User: How can a small helical binder grip a surface where exposed aromatic and aliphatic side chains sit among charged ones? It has to cover the greasy patches without stranding the charges. The target is TssJ, a type VI secretion system lipoprotein from Tistrella.

Target sequence: MAIVAISLALPLQACSDRPVSDLIGTADRLFSLRFGDSAPDEAEIAILAHKDANPDAEGRASPVVLRFFQLSQPGAFQQADYFALNENPRGVLGGTLIDQGELVMAPGSSRELVFSADQRTRAIGVVAGFRDIDEARWRSLIEVDPYDLEPLQVVIDGTDVTIGLKPED

Starting minibinder: MEEVKKEYVELYKEYMALPNKKKFPEKMMKRYKELVKLLDPESFYLLNNRYAGDLEKKDEYLKQ

Structure prediction before any mutation:
Amino acid sequence: MAIVAISLALPLQACSDRPVSDLIGTADRLFSLRFGDSAPDEAEIAILAHKDANPDAEGRASPVVLRFFQLSQPGAFQQADYFALNENPRGVLGGTLIDQGELVMAPGSSRELVFSADQRTRAIGVVAGFRDIDEARWRSLIEVDPYDLEPLQVVIDGTDVTIGLKPED
Amino acid sequence: MEEVKKEYVELYKEYMALPNKKKFPEKMMKRYKELVKLLDPESFYLLNNRYAGDLEKKDEYLKQ
Repeated sequence: MAIVAISLALPLQACSDRPVSDLIGTADRLFSLRFGDSAPDEAEIAILAHKDANPDAEGRASPVVLRFFQLSQPGAFQQADYFALNENPRGVLGGTLIDQGELVMAPGSSRELVFSADQRTRAIGVVAGFRDIDEARWRSLIEVDPYDLEPLQVVIDGTDVTIGLKPED
Repeated sequence: MEEVKKEYVELYKEYMALPNKKKFPEKMMKRYKELVKLLDPESFYLLNNRYAGDLEKKDEYLKQ
């Protein structure tokens, strides 16, 4: 499990303790798939948290945990209850779950990460752990082609998370 | 604050004990929303996110 950097902005390197034998660089990676049965392409994923992200009861923005999933099919993810998925993603997603990633976004921050996709991957799902889950758009999904990856963007705005294609501008 | 943290973990235990977790019960959602309004940001992060799926860690946190 990646170590969450509440007190420090740490990269997600802690989820693997194997030395990298290939020359895939030092860029921050969202998933650990580059050693598996992944397609050869890599793409950028940009994550932007607006200043009003994840407000608490007093209306103050707060850090939000994002969880990412590579999926062979979208159905289980799209139909999942938030609490079941948050507490047991492997049990809920079953055989559709290929890989997971996690990071914490501070309000007003942005990050750029690199990812590759397993050959079986057909969708990437994102879940935001908002304080106000009942009124939130806490999940979003984009269908992908692992042999034709395009740059992606995730935006956190208040209690909404969305994933889509990165705008060219 | 200690009582709010304890109630939050009890809600989690009640939820995890349900025979069917296809939908979070509406009554539990009302309790959840009230508890989250009262939790400090650190407690929410630890109990809901970092210790997600880990009842032993949640219980350990309550004892601090």

Expert: Every structure and outcome here is computed, and none is confirmed by experiment. All substitutions are in the binder, and each mutant is compared with the baseline, the best design up to that point.

User: Does K to N at position 22, with F to L at position 44, reduce affinity?

Expert: Yes, predicted affinity decreases. F44 in the binder's third helix rests against target R131, whereas leucine finds no lasting partner. Loop position 22 only grazes the target with either side chain. The lost ring may be the cause, but the two substitutions are not separated.

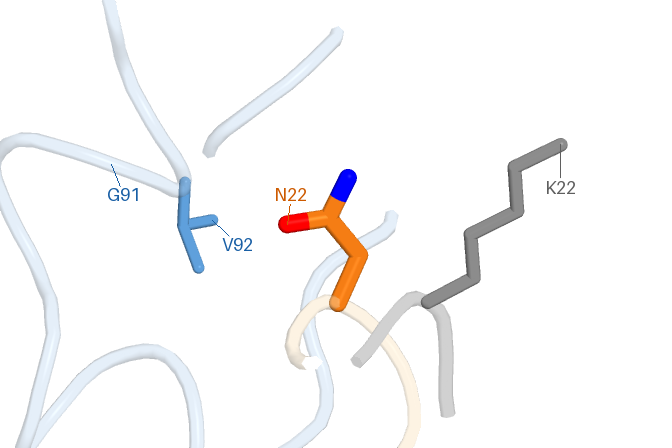
K to N at position 22 near target G91 and V92, with the old binder overlaid on the new pose, the old side chain gray, the new one orange and target residues blue. Only one of the repeated predictions is pictured each time, with dashes for its possible hydrogen bonds; the text goes by what most predictions agree on, which may be fewer bonds.

User: Report the expected outcome of F to E at position 44.

Expert: Binding is likely much impaired relative to the baseline, and the mutant cannot be placed reliably. Glutamate might seem a natural partner for target R131, but this spot appears to prefer a flat ring lying against the arginine.

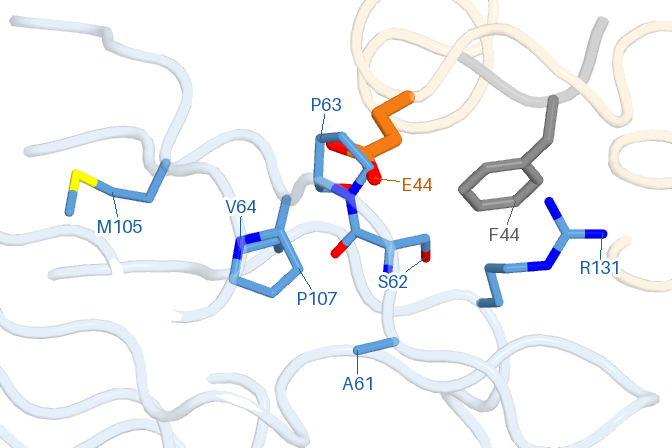
F to E at position 44, overlaid on the earlier pose, with target residues including P63, M105 and R131.

User: Real talk, is Y to L at position 15 bad news?

Expert: Yes, modelled binding suffers. Y15 in the binder's first helix touches target F83 and A84 and hydrogen bonds to the A84 backbone. Leucine keeps only F83, presumably because it is shorter and has no hydroxyl. New hydrogen bonds to target N86 elsewhere do not compensate.

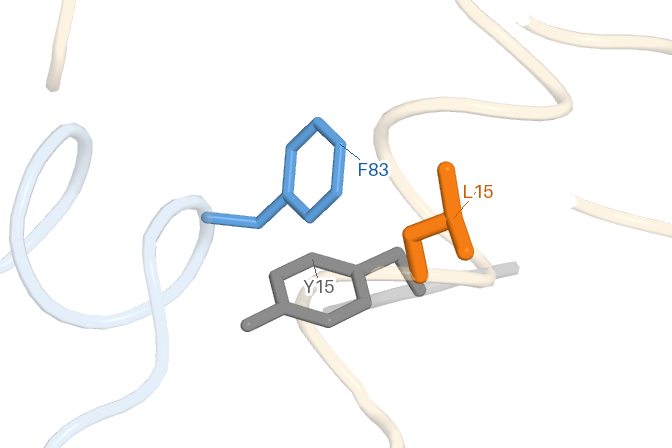
Y to L at position 15 beside target F83, with the old binder overlaid on the new pose.

User: Tell me what K to A at position 33 does to affinity.

Expert: It lowers predicted affinity sharply. K33 in the binder's second helix forms a salt bridge with target D134. Alanine has neither the reach nor the charge, and no dependable binding mode emerges, suggesting that this pair anchors the helix.

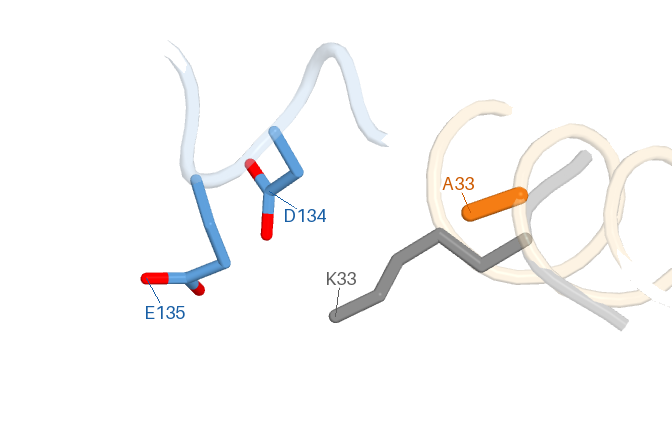
K to A at position 33, overlaid on the earlier pose, near target D134 and E135.

User: Does M to K at position 29 weaken binding?

Expert: No, predicted affinity increases, and this mutant becomes the baseline. M29 in the binder's second helix lies against target F83 and D134, while lysine holds no stable contact, so the contacts do not explain the gain. A positive charge may simply suit the neighborhood of target D81 and D134.

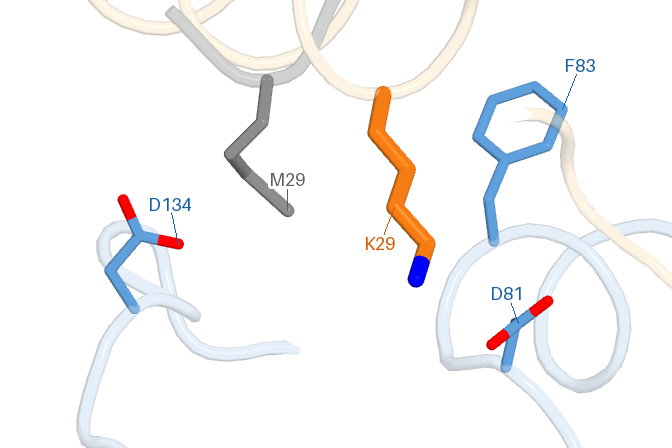
M to K at position 29, with target D81, F83 and D134.

User: What is the expected outcome of K to G at position 22?

Expert: Binding is likely impaired. The lysine brushes target D81, A84, G91 and V92, and glycine gives up even that. Those light contacts may count, or glycine may make the binder's loop too flexible.

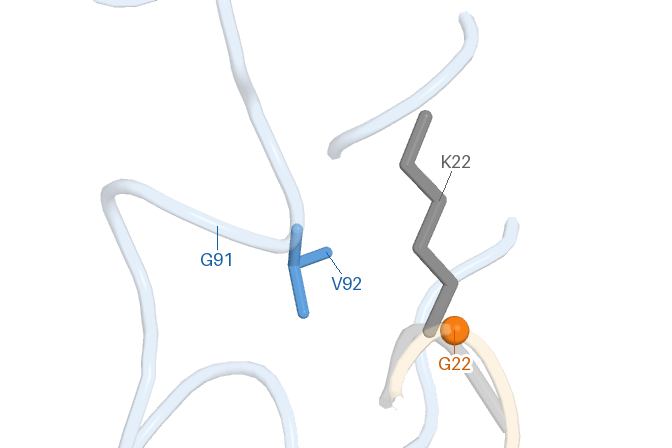
K to G at position 22, with target G91 and V92.

User: Is K to H at position 29 bad news for binding?

Expert: Yes, binding is predicted to suffer. Neither residue has a persistent target partner, so contacts offer no explanation. Histidine is mostly uncharged at neutral pH, which fits the idea that positive charge helps here.

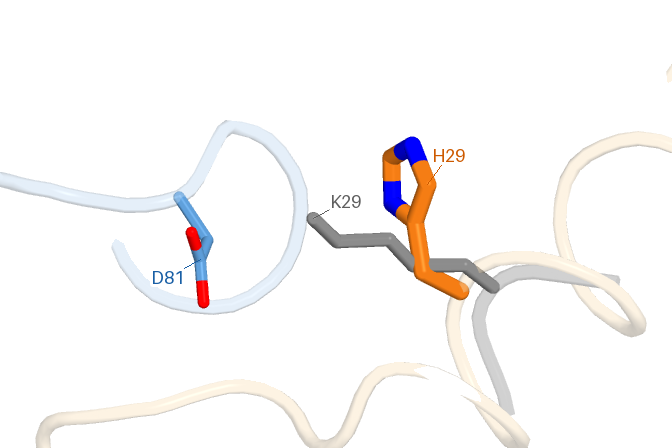
K to H at position 29 near target D81.

User: What does Y to N at position 12 do to affinity?

Expert: It lowers computed affinity greatly. Y12 in the binder's first helix leans on target F83 and E87, and with asparagine the binder's placement becomes uncertain. The small amide probably cannot fill the ring's space.

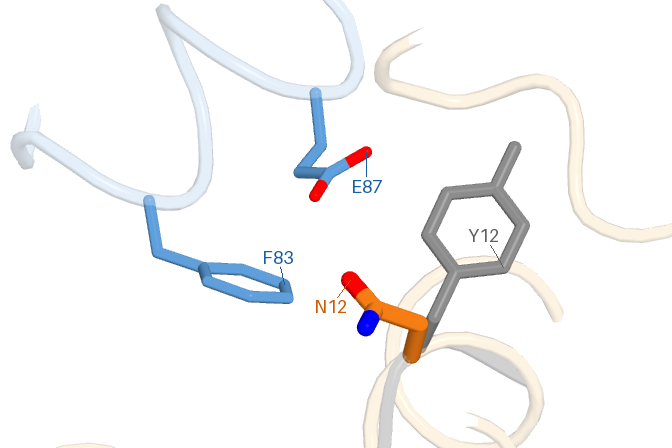
Y to N at position 12, overlaid on the earlier pose, with target F83 and E87.

User: Does F to P at position 24 reduce affinity?

Expert: No, predicted affinity seems steady, and the baseline keeps phenylalanine. In the binder's loop, F24 touches target D81 and F83, and its backbone hydrogen bonds to D81. Proline, which has no backbone NH, loses that bond and sits against target D81 and A84. Binder M28 now reaches target F83 and binder K29 reaches D81, perhaps balancing the trade.

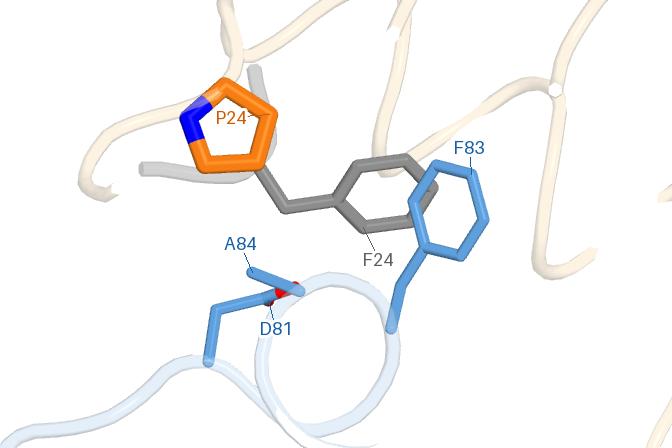
F to P at position 24, with target D81, F83 and A84.

User: Report the expected outcome of G to E at position 53.

Expert: Binding is likely far weaker. Glutamate keeps this loop's backbone hydrogen bond to target E87, adds contact with E87 and P89, and forms a salt bridge with target R67. However, binder Y8 loses its hydrogen bond to E87, and binder A52 leaves target N86. The loop may need glycine's small size or backbone freedom.

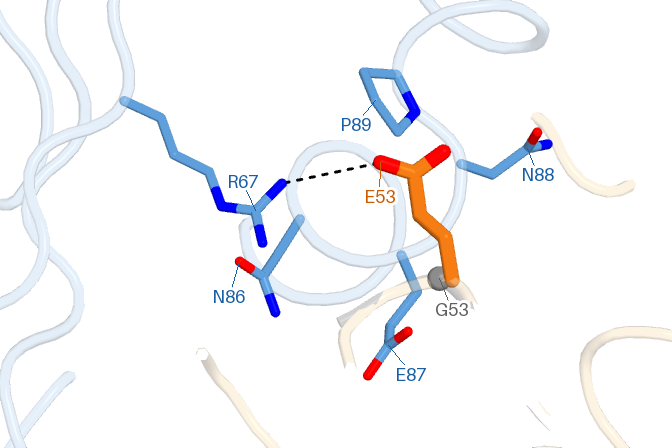
G to E at position 53, with target R67, N86, E87 and P89.

User: Frankly, is Y to E at position 32 bad news?

Expert: Yes, modelled binding drops. Both side chains touch target F83 from the second helix, though the mutant loses the bond between binder Y8 and target E87. A carboxylate is plausibly unwelcome against a hydrophobic ring in an already acidic region.

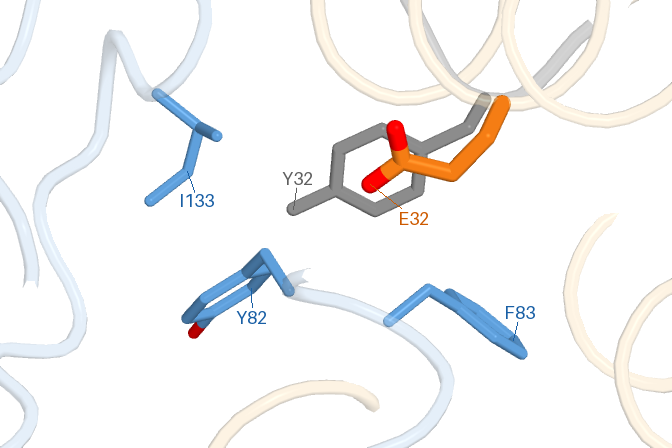
Y to E at position 32, with target Y82, F83 and I133.

User: Tell me what K to H at position 21, with F to P at position 44, does to affinity.

Expert: The pair lowers predicted affinity steeply, leaving no trustworthy bound arrangement. In the baseline, loop residue K21 only skims target A84, N88 and V92, while binder F44 presses on target R131. Proline removes that ring and may distort the helix, making it the likelier cause, though neither substitution is tested alone.

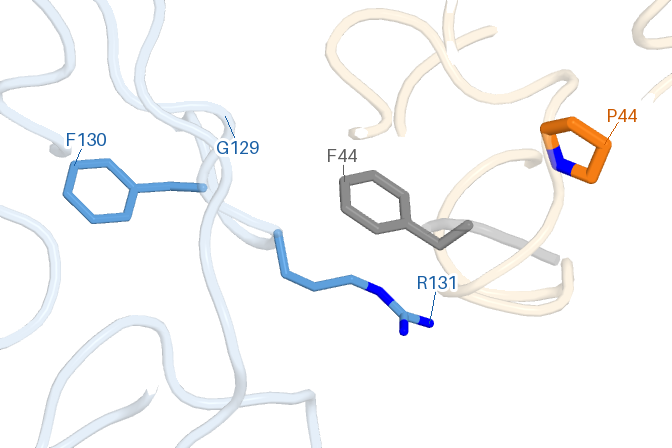
F to P at position 44, overlaid on the earlier pose, with target G129, F130 and R131.

User: Does K to Y at position 29 reduce affinity?

Expert: Yes, computed affinity falls. Tyrosine hydrogen bonds to target D134, where lysine has no fixed partner. Lysine thus outperforms methionine, histidine and tyrosine, suggesting that charge matters more here than direct contact.

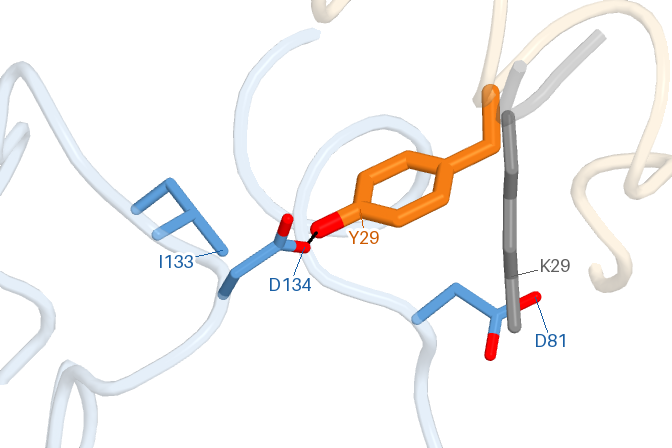
K to Y at position 29, with target D81, I133 and D134.

User: What is expected from K to R at position 33, with N to A at position 48?

Expert: Binding is likely improved, and both substitutions join the baseline. Arginine preserves the salt bridge with target D134. Alanine, in the third helix, gives up asparagine's hydrogen bond to target Y82 but keeps the backbone bond to target N86. Arginine may pair better with the carboxylate, or alanine may stabilize the helix, but the credit cannot be divided.

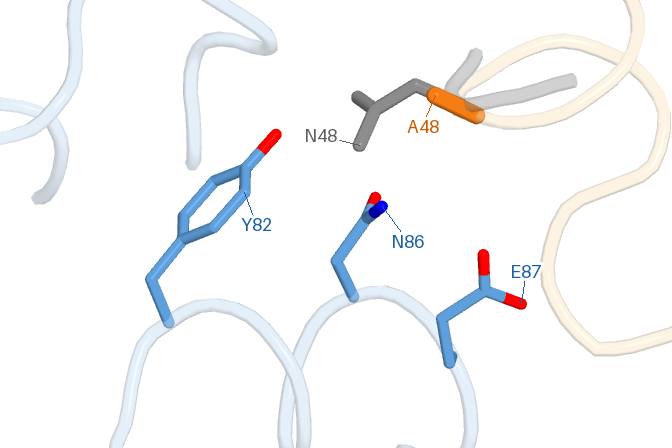
N to A at position 48, with target Y82, N86 and E87.

User: On this baseline, is F to P at position 24 bad news?

Expert: No, good news: predicted binding rises, and proline is carried forward. It again trades target F83 and the backbone bond to D81 for contact with A84, while binder M28 and K29 reach F83 and D81. This time binder K22 also settles against target V92, and binder V36 loses its packing against target R131. Proline may stiffen the loop usefully, but its benefit evidently depends on the surrounding sequence.

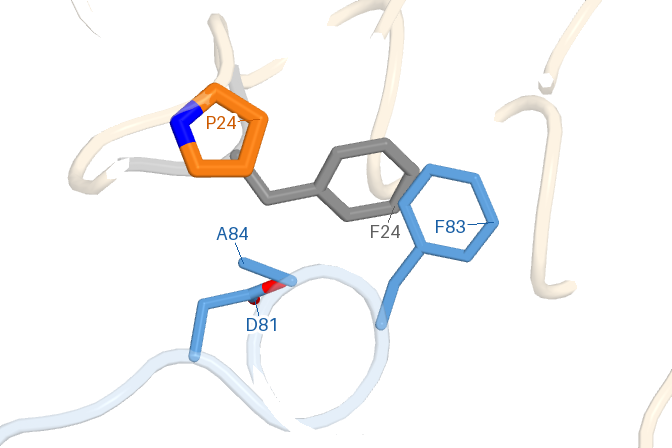
F to P at position 24 beside target D81, F83 and A84.

User: Tell me what A to L at position 52 does to affinity.

Expert: It lowers expected affinity by a wide margin. Alanine in this loop touches target N86, and leucine extends to R67 and E87 as well. Binder R33 and K37 gain contacts around target D134, but binder A48 loses its backbone bond to N86, and binder M16 and R50 part from target N88 and V104. The extra bulk seems to shift the whole interface.

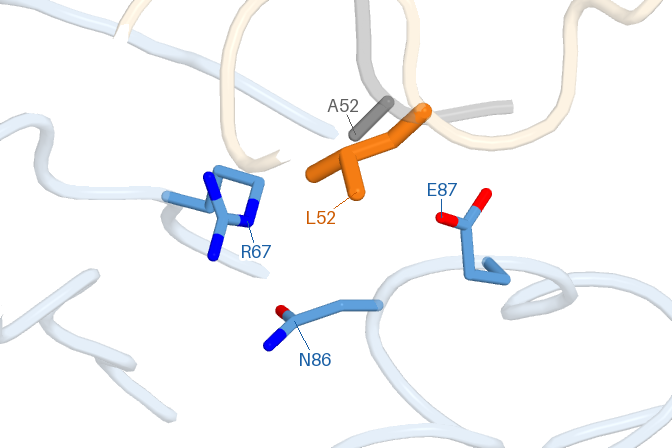
A to L at position 52, with target R67, N86 and E87.

User: Does Y to W at position 12 weaken binding?

Expert: Yes, predicted affinity decreases greatly. Tryptophan stays against target E87 and adds a hydrogen bond to it, but binder M16 loses target N88 and binder M28 loses target F83. Since asparagine also fares badly, this position appears to need something of tyrosine's size and shape.

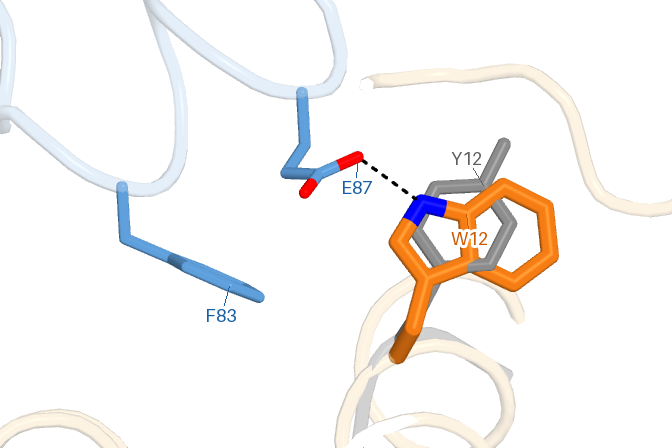
Y to W at position 12, with target F83 and E87.

User: Report the expected outcome of Y to F at position 45.

Expert: Binding is likely comparable to the baseline, which retains tyrosine. Either ring covers target V65 and V104 from the third helix, so the hydroxyl looks dispensable on this hydrophobic patch.

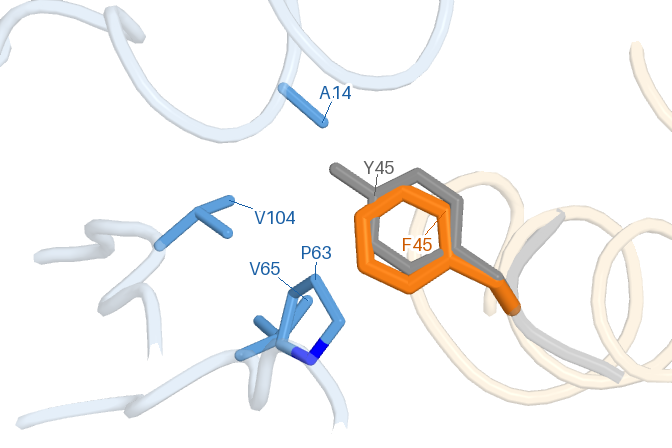
Y to F at position 45 near target P63, V65 and V104, with the old binder overlaid on the new pose.

User: Real talk, is Y to Q at position 32 bad news?

Expert: No, the prediction is neutral, and tyrosine stays. Tyrosine touches target Y82 and F83, whereas glutamine keeps only F83, and binder F44 slips off target F130. Glutamine is about the size of glutamate, so the earlier penalty probably reflects charge, although the baselines differ.

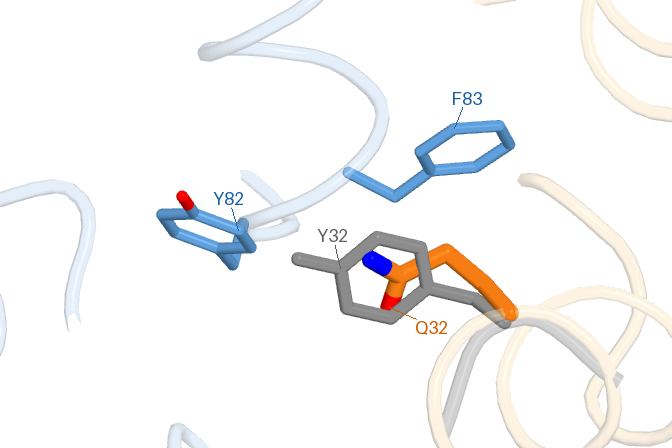
Y to Q at position 32 near target Y82 and F83, with the old binder overlaid on the new pose.

User: Which design comes out best?

Expert: It carries F to P at position 24, M to K at position 29, K to R at position 33 and N to A at position 48. It is predicted to bind far better than the start, with a confidently modelled interface.

Final sequence: MEEVKKEYVELYKEYMALPNKKKPPEKMKKRYRELVKLLDPESFYLLANRYAGDLEKKDEYLKQ

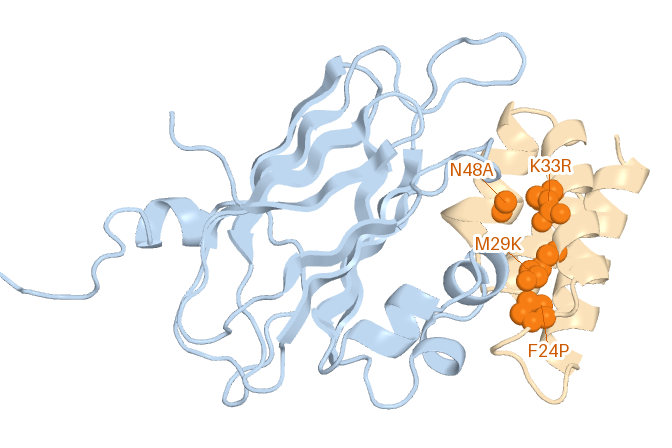
The final complex, with the target pale blue, the binder pale orange and side chains that differ from the start as orange spheres.

User: So what does this target want from a binder?

Expert: The predictions favor tyrosines at binder positions 12 and 15 against the target's F83, A84 and E87, phenylalanine at 44 against target R131, and either tyrosine or phenylalanine at 45 over target V65 and V104. Near the target's acidic D81 and D134, they favor a long positive side chain at 33 and lysine at 29. Lysine suits loop position 22, and proline helps at 24 once binder R33 and A48 are present.

They disfavor glutamate at binder positions 32 and 44, and the larger side chains tried at 52 and 53, where alanine and glycine fit closely against target N86 and E87. An added hydrogen bond or salt bridge does not ensure better predicted binding, especially when it costs contacts elsewhere.